# Recognition of an acidic helical surface on an Oceanospirillaceae dehydrogenase

This site on a dehydrogenase from Oceanospirillaceae poses a problem of mixed chemistry. Hydrophobic side chains lie among many carboxylates, so a binder must cover a greasy patch without stranding the charges around it. No binder here was made or assayed; all structures and outcomes are computed.

Target sequence: MTDFYTYHLNLMKLAYNNLIKQPPFNDPAISADDAEFLEQFEALTKGFEKNETWAYEEGQLILSRLVRAYPHLVHLVARDLFWLFGGDCLHHMADEELERFAELDEARAEAERKGEPFDYLSERTRRFN

Starting binder sequence: MKEKEIEEIKIDIIPIIVRLKGMVKKHGEDKGEYLQILELFEEIAENLDEELIDKLEKLFKKFDSKEKKIFDKLAKRYIKRLKKEIKKIQ

Structure prediction before any mutation:
Amino acid sequence: MTDFYTYHLNLMKLAYNNLIKQPPFNDPAISADDAEFLEQFEALTKGFEKNETWAYEEGQLILSRLVRAYPHLVHLVARDLFWLFGGDCLHHMADEELERFAELDEARAEAERKGEPFDYLSERTRRFN
Amino acid sequence: MKEKEIEEIKIDIIPIIVRLKGMVKKHGEDKGEYLQILELFEEIAENLDEELIDKLEKLFKKFDSKEKKIFDKLAKRYIKRLKKEIKKIQ
């Protein structure tokens, strides 16, 4: 069983590890702006891990910056993270995909309301295949 | 006990508002009805009140969701969820 928080934390860590391997982030002479982006992304992961509410606002800003400044790297970030942090990033997603994420989120909320466990990884996999 | 559950519901409304605002942007020009629906979600986030949720549901039905845009589909889901959650804490 992989819960909601563990599922998304794993995706954030994977994205970070993939990003640091790509230009401009793998350059020994990395610019201050590019270094700042990586620091923000790492801080976001830690804030989300600690269940900090500010992470949702910061996540929206960070993903928007990724799309604007690093469009060639957007594919390294799971679409689940765009759904998670929401906002302006969502207009890039197809309606059908948004509906599937909304259905998954609704199912999780229903299980929580009933006090039932929710295997987020299994439900996400089943609904997106 | 009740106060904690109410606060949790109010916090859960915040991402709903953010998502619905994103859907307005996806549609291009904002419809006045979408703005009214968003304002009610914001009021409910500040003061979880069954009368406000009933008002939101009535407004949404009047809005004619037959257009079936993604905003309408998501808003319908979230209104239904709010009604279930407030009944649970009563």
């Amino acid at each position: 069983m992989t819960d909601f928080y563990t599922y998304h934390l794993n995706l954030m860590k994977l994205a970070y590890n993939n990003l640091i391997k790509q230009p401009p982030f793998n350059d020994p002479a990395i610019s201050a702006d590019d270094a700042e982006f990586l620091e923000q992304f790492e801080a976001l992961t830690k804030g989300f891990e600690k269940n900090e509410t500010w992470a949702y606002e910061e996540g929206q800003l960070i993903l928007s910056r990724l799309v604007r400044a690093y469009p060639h790297l957007v594919h390294l970030v799971a679409r689940d993270l765009f759904w998670l942090f929401g906002g302006d990033c969502l207009h890039h997603m197809a309606d059908e995909e948004l509906e599937r994420f909304a259905e998954l989120d609704e199912a999780r909320a229903e299980a929580e309301r009933k006090g039932e466990p929710f295997d987020y990884l299994s439900e996400r996999t089943r609904r997106f295949n | 006990m009740k106060e904690k559950e109410i606060e949790e519901i109010k916090i859960d409304i915040i991402p709903i508002i953010v998502r619905l605002k994103g859907m307005v942007k996806k549609h291009g020009e904002d419809k006045g009805e979408y703005l009214q629906i968003l304002e009610l979600f914001e009021e409910i986030a500040e003061n979880l009140d069954e009368e406000l949720i009933d008002k939101l549901e009535k407004l949404f039905k009047k809005f004619d969701s037959k257009e079936k845009k993604i905003f309408d589909k998501l808003a319908k889901r979230y209104i239904k969820r709010l009604k279930k959650e407030i009944k649970k804490i009563q």

The binder, a 90-residue miniprotein, meets the site with helices 1 and 4. Each variant changes the template, the best design so far, which is initially the starting binder.

1. With Leu74Arg/Glu85Phe, predicted association is strongly disfavored relative to the template, and no reliable pose emerges. In helix 4, Leu74 only grazes target Ala102, and Glu85 target Arg113. Arginine may suit the nonpolar surroundings of position 74 poorly, but its effect is not isolated.

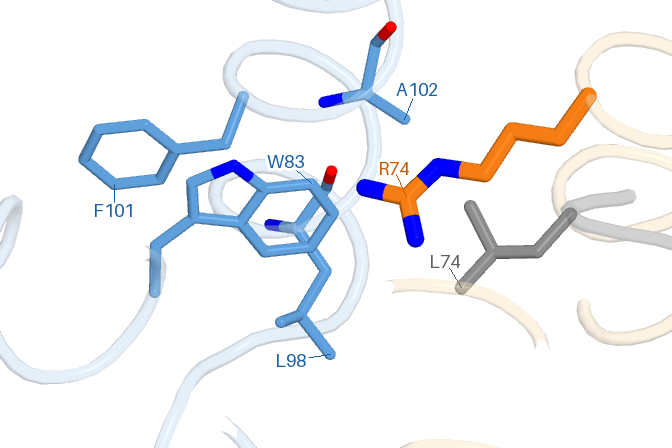
Leu74Arg overlaid on the template's pose near target Trp83, Leu98 and Ala102, with the old side chain gray, the new orange and target residues blue. Each close-up shows one of several predicted models, with close polar atoms joined by dashes; the text goes by what most predictions agree on, which may be fewer bonds.

2. Arg19Tyr/Gly22Asn/Arg81Tyr sends predicted binding sharply down, leaving no dependable pose. Arg19 in helix 1 and Arg81 in helix 4 both pair with target Asp105, a salt bridge that tyrosine cannot make. Asn22 also adds bulk where glycine skims target Gly87 and His91.

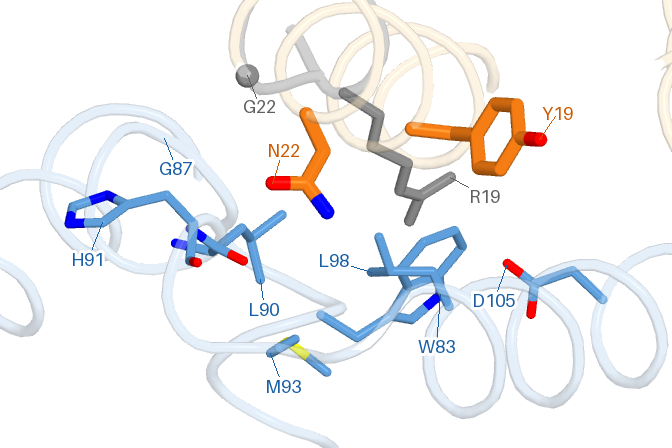
Arg19Tyr/Gly22Asn near target Trp83, Gly87, His91 and Asp105.

3. It seems that Lys25Arg/Tyr78His is highly unfavorable to modelled binding, and the pose becomes uncertain. In the template, Lys25 pairs with target Asp88 and rests on His91, while Tyr78 brushes target Trp83 and Asp105. Arginine keeps the charge, so these contacts offer no clear explanation.

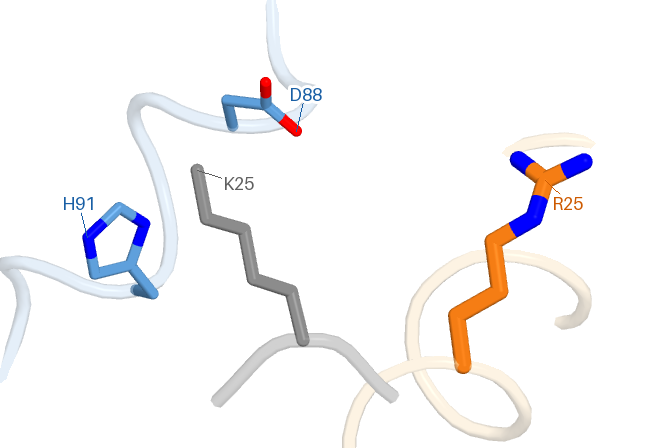
Lys25Arg overlaid on the template's pose beside target Asp88 and His91.

4. Introducing Lys26Gly/Arg77Thr is expected to lower binding greatly, with no convincing pose. Lys26 lies across target His91 and Leu98 to reach Asp95, and Arg77 bridges target Glu103 and Glu106. Losing long cations from both helices probably leaves these acids without partners.

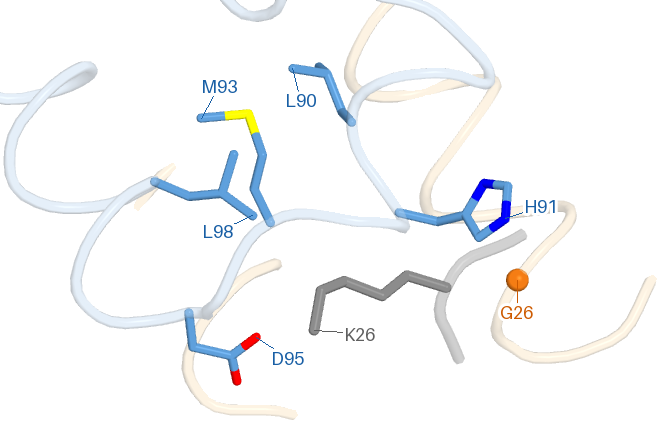
Lys26Gly overlaid on the template's pose near target His91, Asp95 and Leu98.

5. With Arg81Tyr/Glu85Leu in place, the target is predicted to be engaged far worse, in no well-defined pose. Glu85 makes little contact, whereas Arg81 pairs with target Asp105 and leans on Ala109, so losing the arginine is the likelier cause.

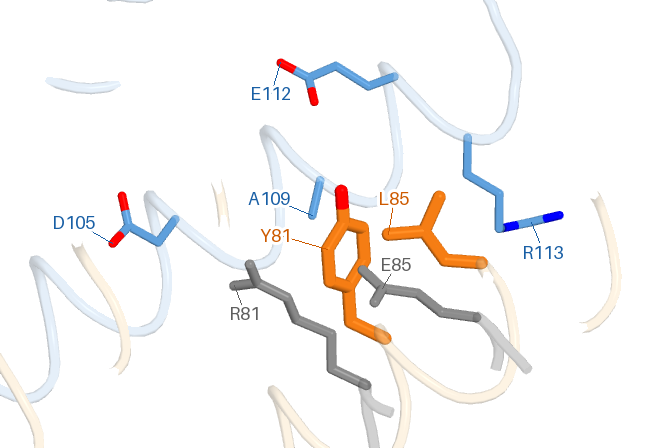
Arg81Tyr/Glu85Leu near target Asp105, Ala109 and Arg113.

6. For the binder carrying Lys26Arg/Lys84Phe, computed association is heavily disfavored and the pose unresolved. Phenylalanine cannot reproduce the salt bridge from Lys84 to target Glu110. Arg26 keeps its charge, although its broad tip may fit differently along target His91 and Leu98.

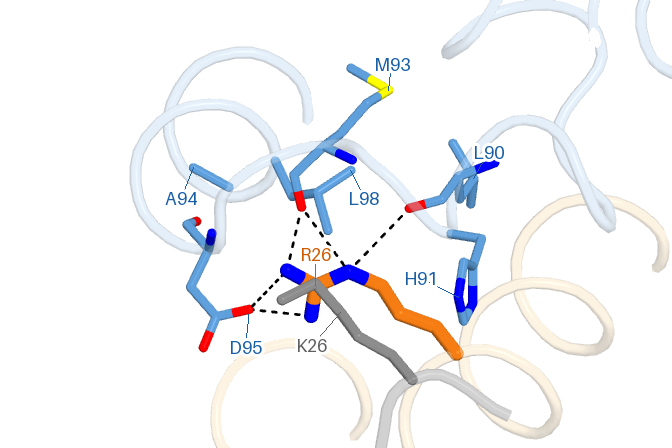
Lys26Arg near target His91, Asp95 and Leu98.

7. Arg19Gln/Met23Leu/Ile70Leu brings predicted binding far down, without a credible pose. In the template, all three positions touch the target's hydrophobic patch: Arg19 at Trp83 and Leu90, Met23 at Leu90 and Leu98, and Ile70 at Leu98. The leucines preserve nonpolar character, while glutamine forfeits the charge facing target Asp105.

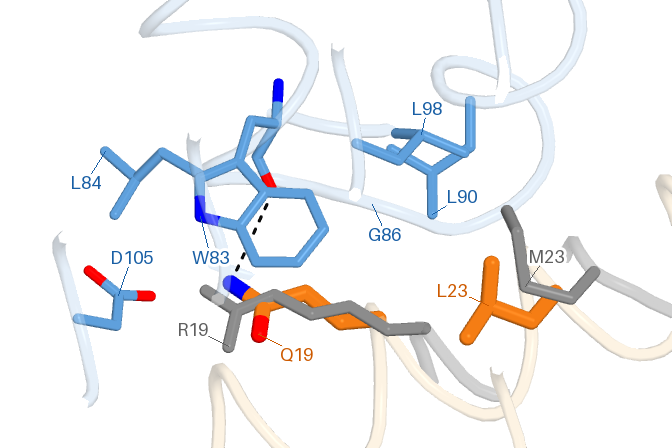
Arg19Gln/Met23Leu near target Trp83, Leu90, Leu98 and Asp105.

8. Lys25Gln/Lys73Gln/Lys88His appears unfavorable to predicted binding. His88 settles against target Arg113 and hydrogen-bonds to its backbone. However, the glutamines give up salt bridges to target Asp88 and Glu99, and the binder's Lys26 releases target Asp95. The lost ion pairs plausibly outweigh the gain.

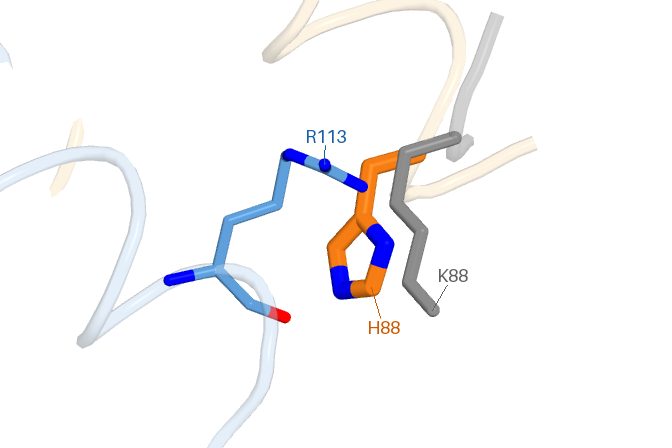
Lys88His beside target Arg113.

9. Introducing Met23Phe/Arg81Gly/Glu85Asp should lower binding severely, according to the prediction, which finds no trustworthy pose. A rigid ring replaces flexible methionine against target Leu90 and Leu98, and glycine removes a partner of target Asp105. Either could matter more than shortening peripheral Glu85.

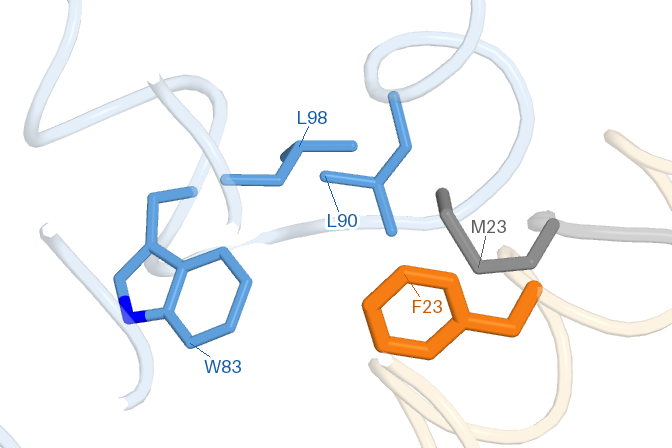
Met23Phe near target Trp83, Leu90 and Leu98.

10. With Arg19Lys/Arg77His, modelled engagement is much poorer and the placement uncertain. Lysine retains the charge facing target Asp105 but lacks arginine's flat, multiply hydrogen-bonding tip. Histidine, short and mostly neutral, is unlikely to bridge target Glu103 and Glu106.

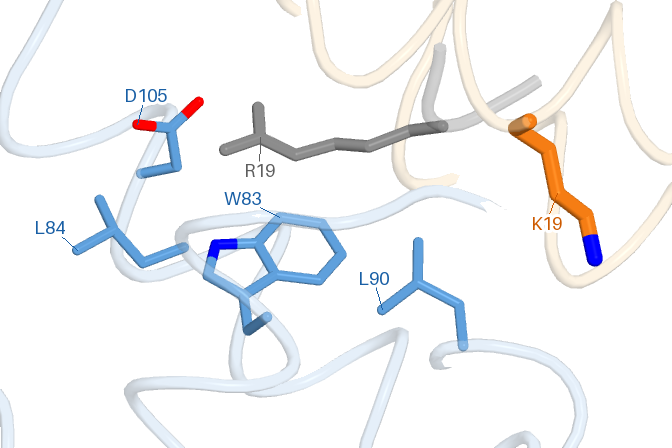
Arg19Lys overlaid on the template's pose near target Trp83, Leu90 and Asp105.

11. For Val18Gly/Met23Leu/Glu85Gln, predicted association is favored, and this variant becomes the template. Val18's packing against target Gln60 and Gly86 gives way to a backbone-to-backbone hydrogen bond between Gly18 and target Gly87. Removing the side chain may let helix 1 approach this loop more closely. Binder Arg19 gains a hydrogen bond to the target's Leu84 backbone, and binder Asp12 pairs with target Arg108. Leu23 only grazes target Leu98 and Gln85 has no lasting contact, but no change is isolated.

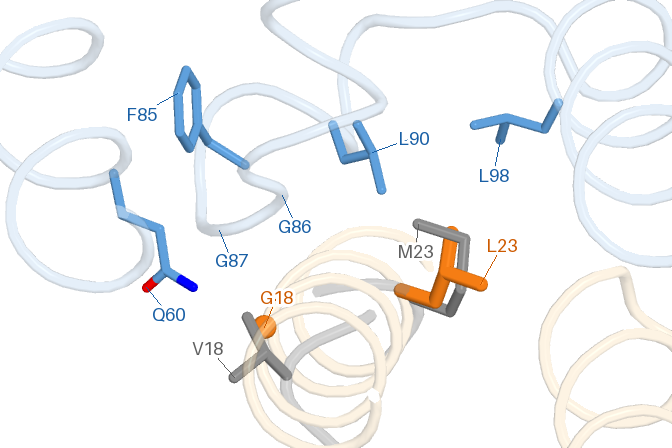
Val18Gly/Met23Leu near target Gln60, Gly86, Gly87, Leu90 and Leu98.

12. Ile14Met/Gly18Asn/Arg19Leu drives computed binding steeply down, and no firm pose remains. Ile14 rests on target Tyr56 in the template. Asn18 restores bulk beside the target's Gly87 loop, while Leu19 offers neither a charge for target Asp105 nor side-chain hydrogen bonds.

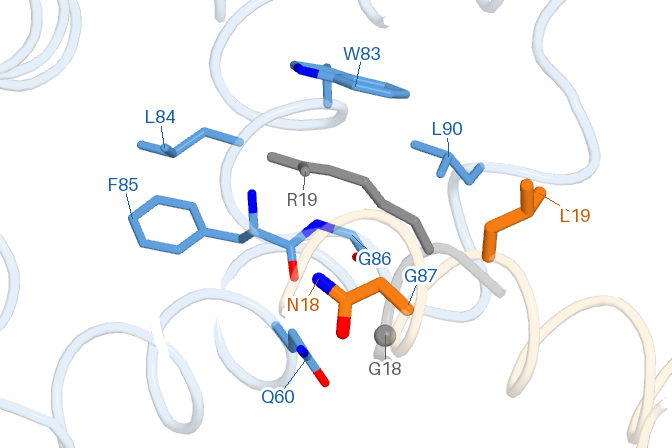
Gly18Asn/Arg19Leu overlaid on the template's pose near target Trp83, Gly87 and Leu90.

13. It seems that Ile14Asp/Lys88Asp is very unfavorable to predicted binding. Asp88 of the binder gains a salt bridge to target Arg113, but Asp14 abandons target Tyr56, the pose shifts, and Gly18 loses its bond to target Gly87. A carboxylate is probably a poor substitute for nonpolar packing on that ring.

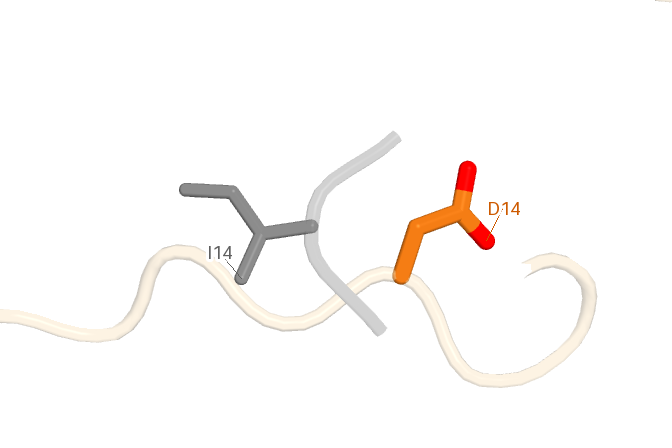
Ile14Asp, with the template overlaid on the variant's pose and no target residue near enough to draw.

14. Introducing Ile11Gln/Ile14Leu/Lys73Arg is predicted to lower binding greatly. Gln11 hydrogen-bonds to the target's Asn51 backbone, Leu14 touches target Thr53, and Arg73 keeps the pairing with target Glu99. Yet both helix 1 positions leave target Tyr56, and binder Arg19 leaves target Leu90, suggesting that the lost packing costs more than the new bond returns.

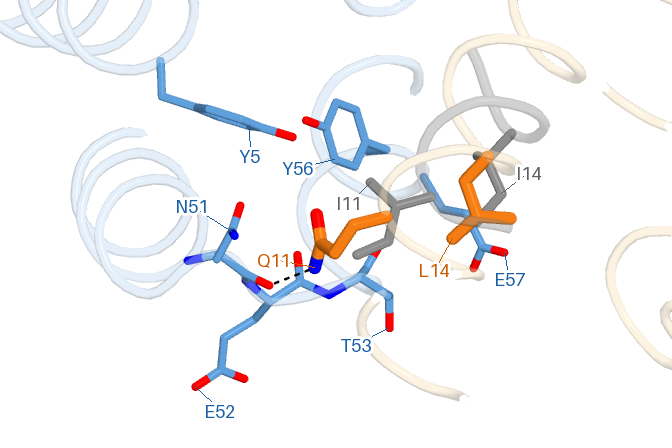
Ile11Gln/Ile14Leu near target Asn51, Thr53 and Tyr56.

15. With Arg19Asp/Tyr78Trp/Lys88Arg, predicted engagement is far worse and yields no reliable pose. Asp19 would put negative charge where arginine pairs with target Asp105, a likely repulsion. The effects of a larger ring near target Trp83 and of arginine near target Arg113 cannot be separated from it.

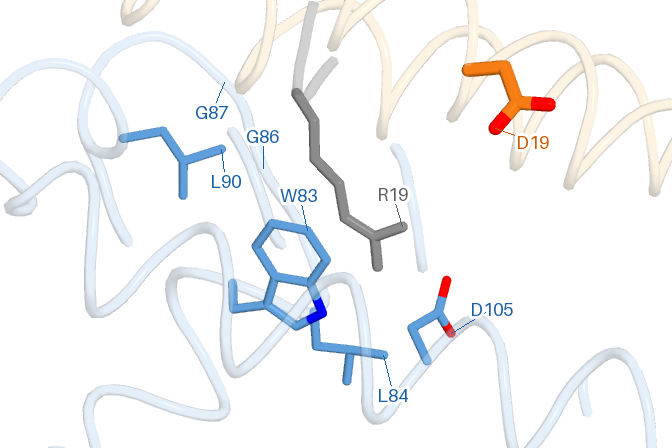
Arg19Asp overlaid on the template's pose near target Trp83, Leu90 and Asp105.

16. For the binder carrying Ile11Pro/Ile14Tyr, modelled association is disfavored. Tyr14 covers target Thr53 and Tyr56, but Pro11 merely brushes target Asn51 and Tyr56, where isoleucine packs firmly on Thr53 and Tyr56. Proline also lacks an amide hydrogen and may distort helix 1.

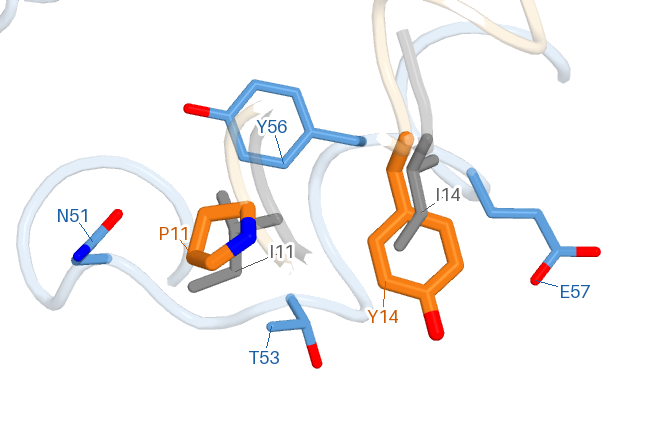
Ile11Pro/Ile14Tyr near target Asn51, Thr53 and Tyr56.

17. Glu8Lys/Leu74Ile moves predicted binding up, and both changes enter the template. Glu8 has no steady partner, whereas Lys8 forms a salt bridge with target Glu112. Ile74 keeps leucine's contacts with target Trp83 and Ala102 and adds Leu98. Binder Leu23 now also packs against target Leu98, and Tyr78 hydrogen-bonds to target Asp105. Charge matching and snugger packing may both contribute.

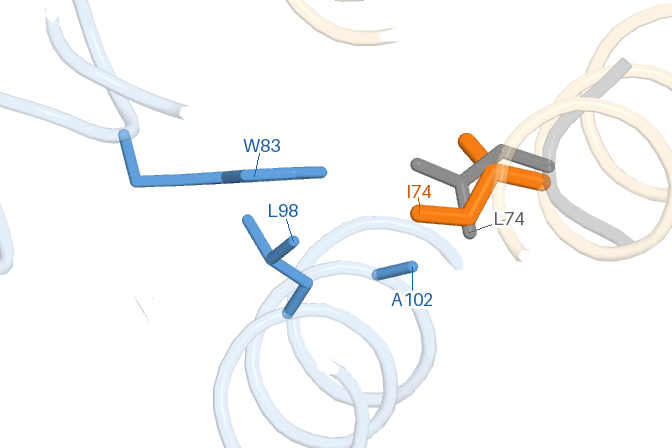
Leu74Ile among target Trp83, Leu98 and Ala102.

18. Lys25Arg/Lys26Leu/Arg77Ser appears strongly unfavorable to computed binding. Arg25 pairs with target Asp88, but Leu26 keeps only target His91, giving up Asp95, Leu98 and the Met93 backbone. Ser77 hydrogen-bonds to target Glu106, presumably a weak replacement for arginine's salt bridges to Glu103 and Glu106.

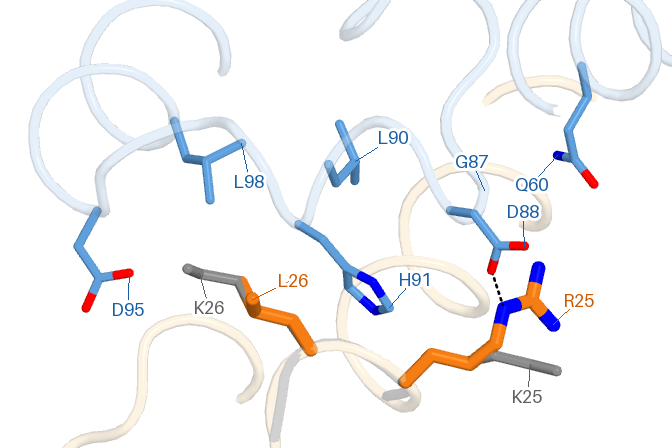
Lys25Arg/Lys26Leu near target Asp88, His91, Asp95 and Leu98.

19. Introducing Arg19Gln/Leu59Lys is expected to lower binding. Gln19 retains packing and a backbone hydrogen bond with target Trp83 but loses Leu90 and Asp105, and binder Arg81 also loses its salt bridge to that aspartate. Position 59, in helix 3, has no steady target contact either way, which points to Arg19, although an effect on the fold remains possible.

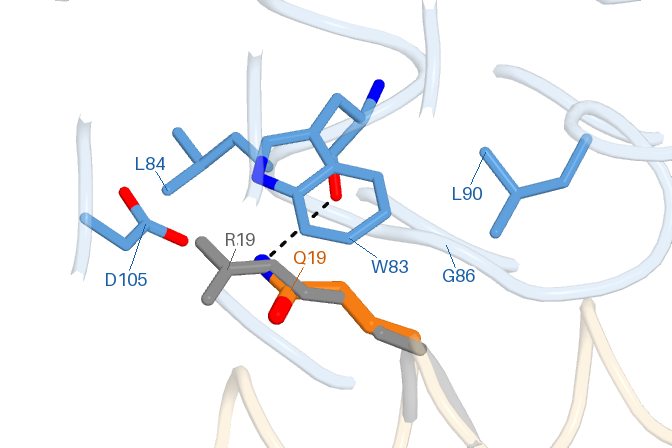
Arg19Gln near target Trp83, Leu90 and Asp105.

The best design is variant 17, which carries Glu8Lys/Val18Gly/Met23Leu/Leu74Ile/Glu85Gln. It is predicted to bind far better than the starting binder, through a confidently modelled interface.

Final binder sequence: MKEKEIEKIKIDIIPIIGRLKGLVKKHGEDKGEYLQILELFEEIAENLDEELIDKLEKLFKKFDSKEKKIFDKIAKRYIKRLKKQIKKIQ

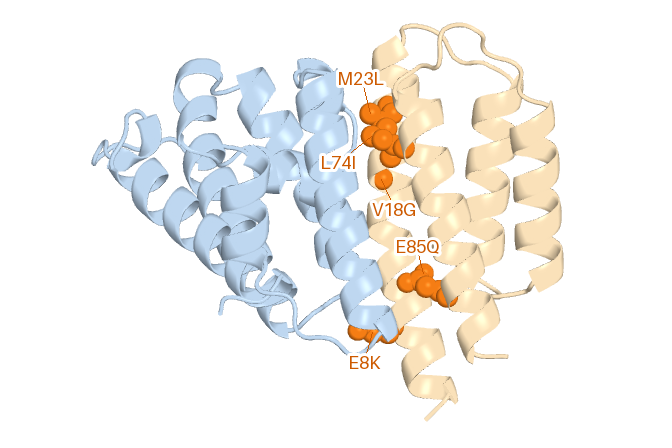
The final complex, with the target pale blue, the binder pale orange and side chains that differ from the start as orange spheres.

The predictions favor a nonpolar center bordered by long cations, although changes come in groups and individual roles are inferred. Aliphatic side chains at binder positions 23, 70 and 74 cover the target's patch of Trp83, Leu90 and Leu98. Isoleucines 11 and 14 rest on the target around Thr53 and Tyr56, and Gly18 lets the backbone meet target Gly87.

Arg19 combines packing, backbone hydrogen bonding and charge, sharing target Asp105 with the binder's Arg81 and Tyr78. Along the border, binder Lys8, Lys26, Lys73, Arg77 and Lys84 pair respectively with target Glu112, Asp95, Glu99, Glu103 and Glu106 together, and Glu110.

The predictions discourage replacing Arg19, Lys26, Arg77 or Arg81, since every variant that does so fares worse, even with a like-charged substitute at 19 or 26. They also caution against a side chain returned to position 18, charge at 14 or 74, proline at 11, and gaining a peripheral contact at the cost of established packing or ion pairs.